# Design review of a minibinder against a bacterial DUF6292 domain-containing protein

The starting design was a helical minibinder of 82 residues that laid its third helix across the strands and neighbouring loops of a bacterial DUF6292 domain-containing protein. All structures and binding effects described here were predicted by computation, not measured in a laboratory.

Target sequence: MDPDPDLDFDDAPTRGLQRYVKAVAVELGLAGECTYADPGPPATAYLAVDGNLPSFPDRDLALQWDEEYGWAAAVETRSGEPPIVISYLGGDVLSTPAAVAAFLAALLHDAHPGDPRPIRLRAYGAADDFVDRLSTYPP

Starting binder sequence: SAEEIQRMILEEVRQLLDRINEAIKKGIELEQVGRDLPAALAKLDKVKEKNKGTPEIYELAYLFAQKVAMLNKKLRKAKAAQ

Along helix 3, binder Y62, A65, Q66 and A69 covered target C34, Y36, T44 and Y46. Binder K67 paired with target E76, K73 and K74 with target D60, and R76 with target E33. From helix 2, binder K48 formed a salt bridge with target D38. Each step mutated the parent sequence, meaning the best binder design up to that point.

## Step 1: L63Q/M70R

Both mutations lay in helix 3, where L63 only grazed target G80 and E81, and M70 rested against target A48 and D60. The pair was predicted to improve binding greatly and became the parent sequence.

Q63 made no lasting contact, but R70 lay against target Y46, D60 and E76, with a hydrogen bond to Y46 and a salt bridge to E76. Binder L41 and D45 also engaged target Y36, while binder K67 lost its salt bridge. A positive charge probably suited this acidic patch, although this step alone could not separate the two mutations.

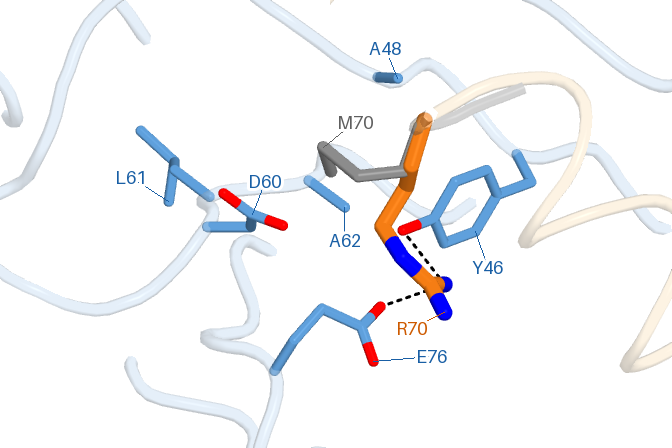
M70R is shown with the old side chain in gray, the new one in orange, and target residues including Y46, D60 and E76 in blue. The close-ups each come from a single predicted structure, whose polar contacts are dashed; the text goes by what most predictions agree on, which may be fewer bonds.

## Step 2: A69L/K73Y

In helix 3, A69 sat against target C34, T35 and Y46, while K73 touched target A48 and hydrogen-bonded to the V49 backbone. Computed binding went down sharply, and the parent sequence stood.

L69 added a contact with target Y36, Y73 turned to target D50, and binder R70 came off target Y46. Crowding by the leucine or loss of the lysine's backbone bond could have been responsible.

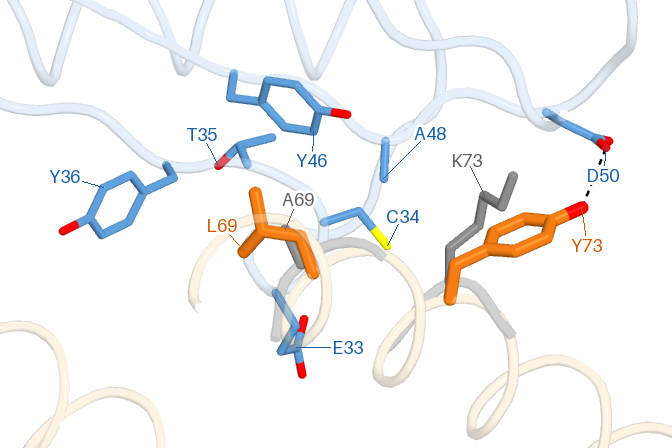
A69L/K73Y is shown with target C34, Y36, Y46, A48 and D50.

## Step 3: Y62K

Y62, early in helix 3, leaned on target Y36 and D38 and hydrogen-bonded to target T44. With lysine there, the design was predicted to bind better, and Y62K joined L63Q/M70R in the parent sequence.

K62 kept the hydrogen bond and added a salt bridge to target D38, while binder R70 gained one to target D60. Complementing the aspartate's charge was apparently worth more than aromatic packing here.

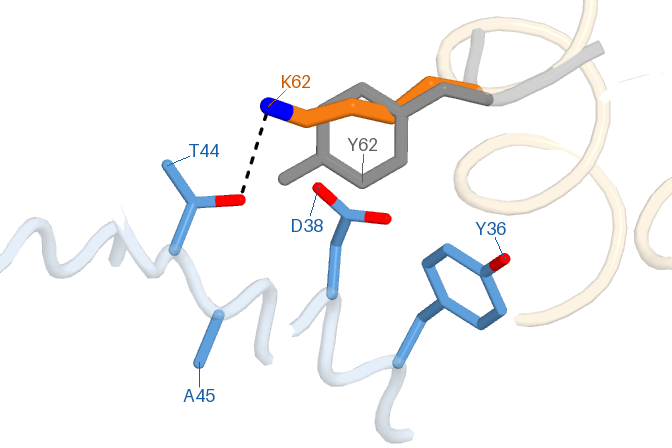
Y62K is shown beside target Y36, D38 and T44.

## Step 4: Q66N

This mutation shortened an amide side chain that lay on target Y46 in the middle of helix 3. It was predicted to be harmless but brought no gain and was not kept.

N66 still reached Y46, which may explain the tolerance. Binder R70 traded its salt bridge with target D60 for hydrogen bonds to the target backbone at V49 and L61.

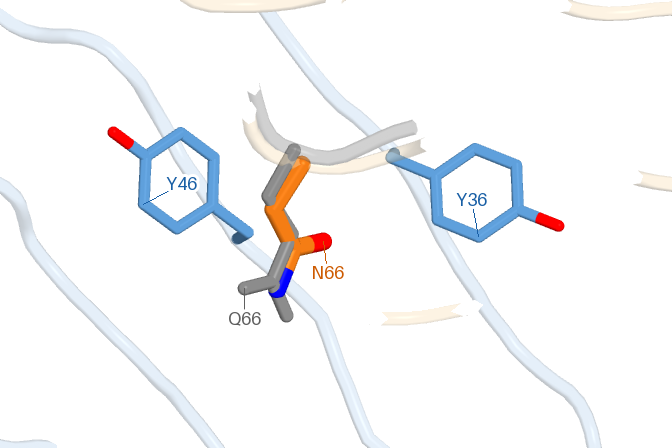
Q66N is shown with target Y36 and Y46.

## Step 5: L41R/R76L

L41 in helix 2 touched target Y36, and R76, late in helix 3, touched target A31 and paired with E33. The variant was expected to be a much weaker binder and was set aside.

R41 found no stable partner, and L76 met target E33 without a charge to offer. Binder D45 and K48 also lost their hydrogen bonds to target Y36. The damage plausibly came from both sites, in unknown shares.

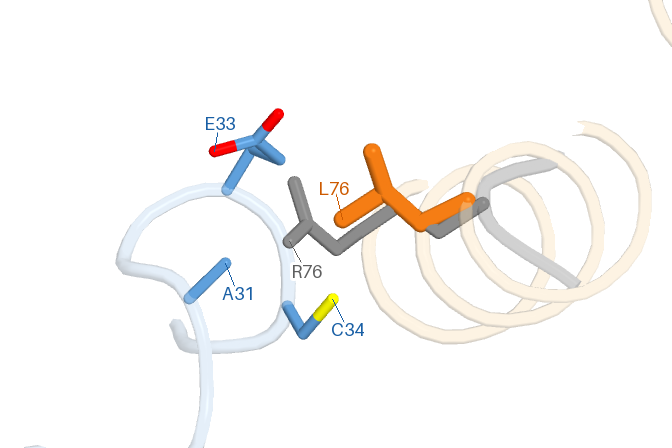
R76L is shown with target A31, E33 and C34.

## Step 6: A65V/A69S

Two alanines of helix 3 were enlarged, A65 facing target Y36 and A69 facing target C34, T35 and Y46. This was predicted to impair binding severely, so both alanines stayed.

V65 and S69 kept most of those neighbours, but the binder shifted, pulling its L41 and D45 away from target Y36. Small side chains may have let the helix sit close to the strands, though neither mutation was tested alone.

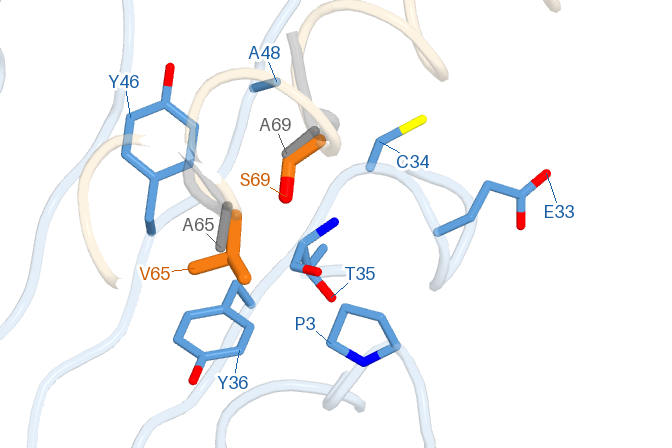
A65V/A69S is shown with target C34, T35, Y36 and Y46.

## Step 7: R70M

This step restored the original methionine in place of R70, which bridged target D60 and E76 and hydrogen-bonded to target Y46. The design was predicted to bind far worse, and arginine was retained.

M70 settled against target A48 and D60 with neither salt bridge, and helix 2 lost contacts with target Y36. Because binder Q63 remained, this reversal isolated the arginine's value and suggested that it had driven much of the gain in step 1.

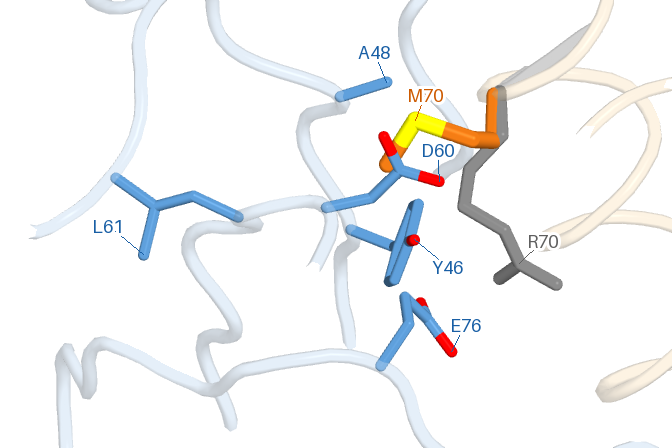
R70M is shown among target Y46, A48, D60 and E76.

## Step 8: L41Y

An aromatic ring replaced the helix 2 leucine that rested on target Y36. The mutation was predicted to be very harmful and was dropped.

Y41 only brushed Y36, and binder D45 lost its hydrogen bond to that same target residue. The larger, flatter side chain probably could not fit where leucine had.

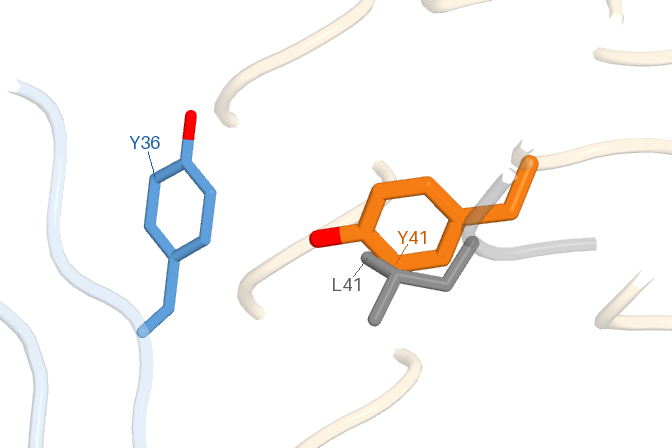
L41Y is shown next to target Y36.

## Step 9: R35K/D45E

Both helix 2 mutations preserved charge. R35 had no regular contact with the target, while D45 hydrogen-bonded to target Y36. Computed binding stayed about level, and the parent sequence was unchanged.

K35 likewise made no lasting contact. E45 kept the hydrogen bond and also lay against Y36, so the longer acid seemed able to do the same job in this setting.

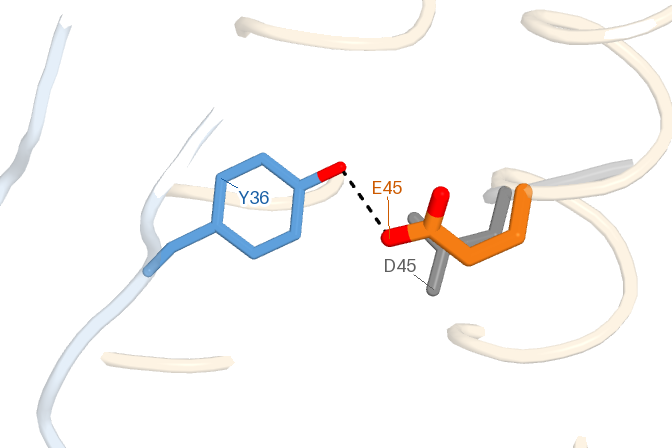
D45E is shown next to target Y36.

## Step 10: R76K

Lysine replaced the arginine that touched target A31 and formed a salt bridge with target E33. The variant was predicted to bind about as well as the parent sequence and was not adopted.

K76 preserved both interactions, suggesting that a long, positive side chain mattered more than arginine's particular shape.

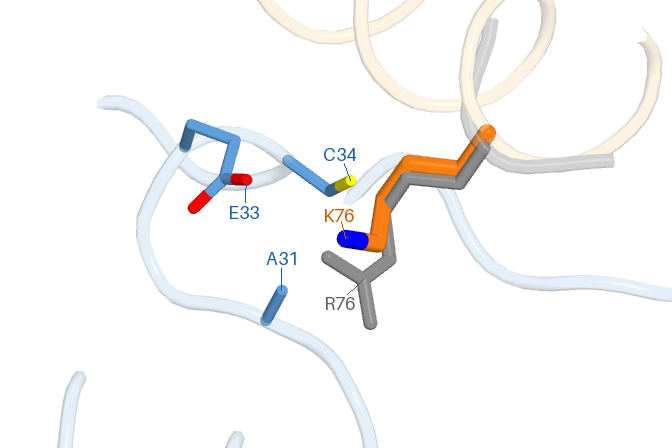
R76K is shown with target A31, E33 and C34.

## Step 11: Q66I

The glutamine lying on target Y46 was exchanged for a branched, nonpolar residue. Predicted binding hardly moved, and Q66 stayed.

I66 also rested on Y46, although binder A69 and R70 lost some contacts. Together with Q66N, this implied that the position did not depend on an amide group or an exact length.

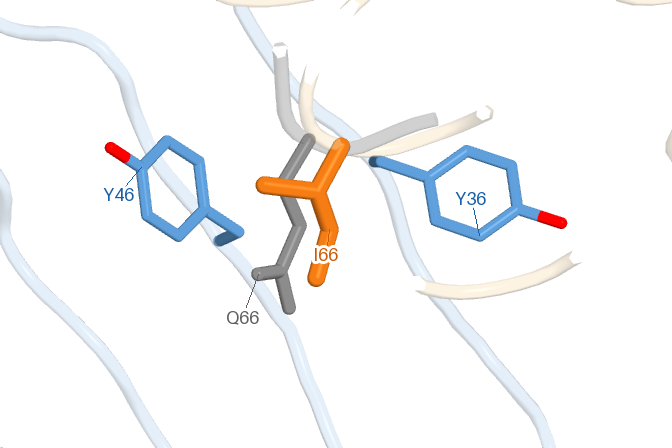
Q66I is shown with target Y36 and Y46.

## Step 12: D45G/K62R

D45 hydrogen-bonded to target Y36, while K62 paired with target D38 and hydrogen-bonded to T44. Mutating both was predicted to impair binding greatly, and neither change was kept.

G45 lost its contact, and R62 merely skimmed target Y36 and T44 despite keeping the positive charge. Binder L41, K48 and Y58 lost interactions too. The network around target Y36 and D38 appeared to have loosened, through either mutation or both.

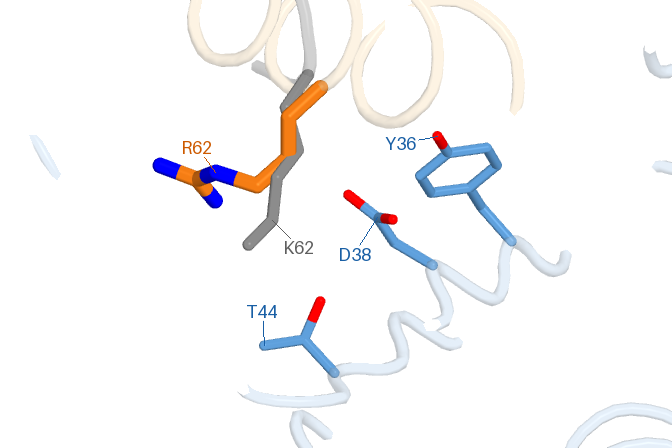
K62R is shown with target Y36, D38 and T44.

## Step 13: D45E/R76G

This step lengthened the acid bonded to target Y36 and removed the side chain that met target A31 and E33. Computed binding fell steeply, leaving the parent sequence in place.

G76 held no contact, and E45 now scarcely reached Y36. Since D45E had been tolerated in step 9, the glycine was the likelier cause: it removed a salt bridge and may also have made the helix less stable.

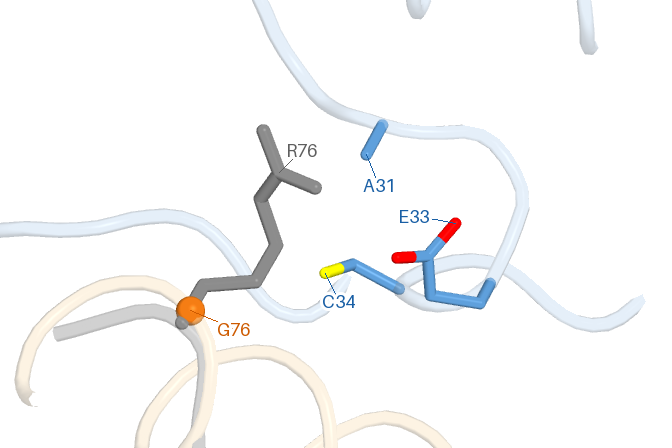
R76G is shown with target A31, E33 and C34.

## Step 14: A69L/R70E

Bulk was added at A69, against target C34, T35 and Y46, and charge was reversed at R70, between target D60 and E76. The result was expected to be a far weaker binder and was discarded.

The binder could not be placed reliably, so no contacts were available to explain the outcome. Repulsion between the new glutamate and the target's acids was plausible, as was crowding by the leucine.

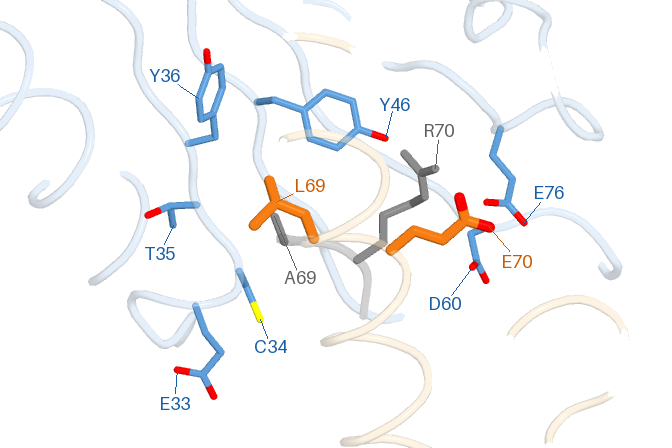
A69L/R70E is shown with target C34, Y46, D60 and E76.

## Step 15: K48L/K73Y

K48 hydrogen-bonded to target Y36 and paired with D38, while K73 lay along target C34 and A48 and bonded to the V49 backbone. Replacing both lysines was predicted to be very harmful, so they were retained.

L48 had no consistent partner, and Y73 again turned to target D50. New hydrogen bonds from binder D18 and N21 to target S79 did not compensate. Losing either lysine's polar contacts could have accounted for the decline.

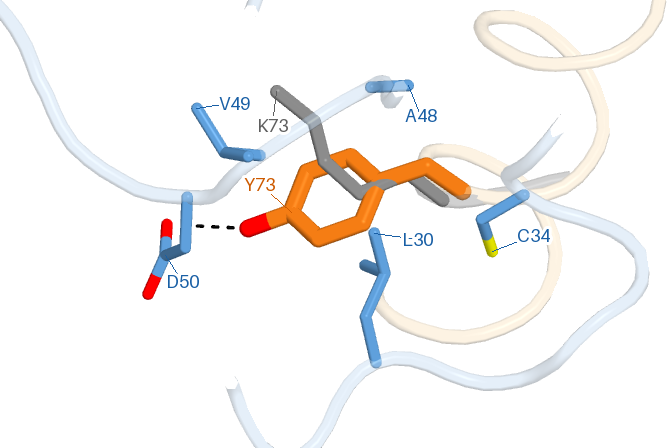
K73Y is shown with target C34, A48, V49 and D50.

## Step 16: K48T/K62R

These mutations replaced the two lysines that formed salt bridges with target D38. The design was predicted to bind much worse and was not carried forward.

T48 made no stable contact, R62 only grazed target Y36, and binder L41 and D45 let go of that tyrosine. Leaving D38 without either salt bridge was the likely cost. K62R was never tested alone, so its share remained uncertain.

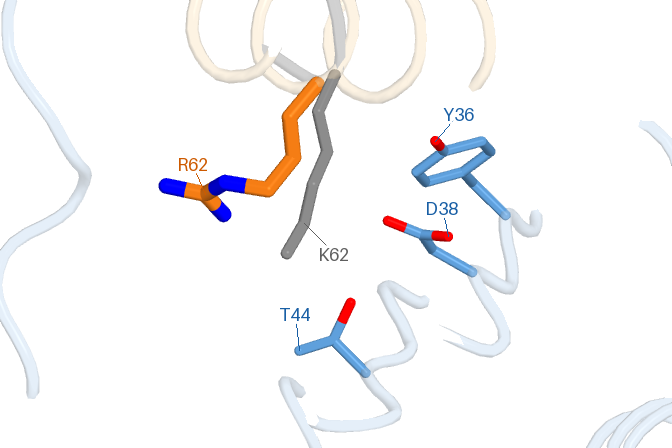
K62R is shown beside target Y36, D38 and T44.

## The final design: L63Q/Y62K/M70R

The best design was the one reached in step 3. It was predicted to bind far better than the starting design, with a confidently modelled interface.

Final binder sequence: SAEEIQRMILEEVRQLLDRINEAIKKGIELEQVGRDLPAALAKLDKVKEKNKGTPEIYELAKQFAQKVARLNKKLRKAKAAQ

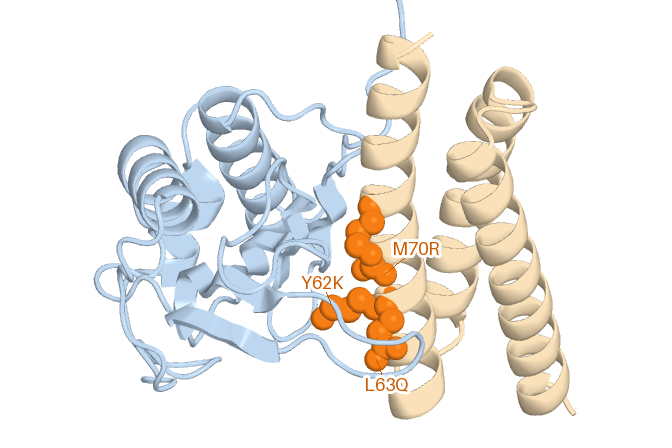
The whole final complex is shown with the target in pale blue, the binder in pale orange, and the side chains that differ from the start as orange spheres.

## What this target wants from a binder

The predictions favored positive side chains facing the target's acids: binder K48 and K62 at target D38, binder R70 between target D60 and E76, and arginine or lysine at binder position 76 for target E33. Single mutations supported R70 and K62 most directly.

Over the strands, the favored arrangement kept alanines at binder positions 65 and 69, with binder K73 reaching the target backbone at V49. Target Y36 was best met by leucine at binder position 41 and an acid at 45. Binder position 66 accepted glutamine, asparagine or isoleucine.

The predictions argued against methionine at binder position 70 and tyrosine at 41. On the less direct evidence of paired mutations, they also disfavored enlarging the two alanines, replacing the lysines at 48, 62 or 73, removing the charge at 76, or placing an acid at 70.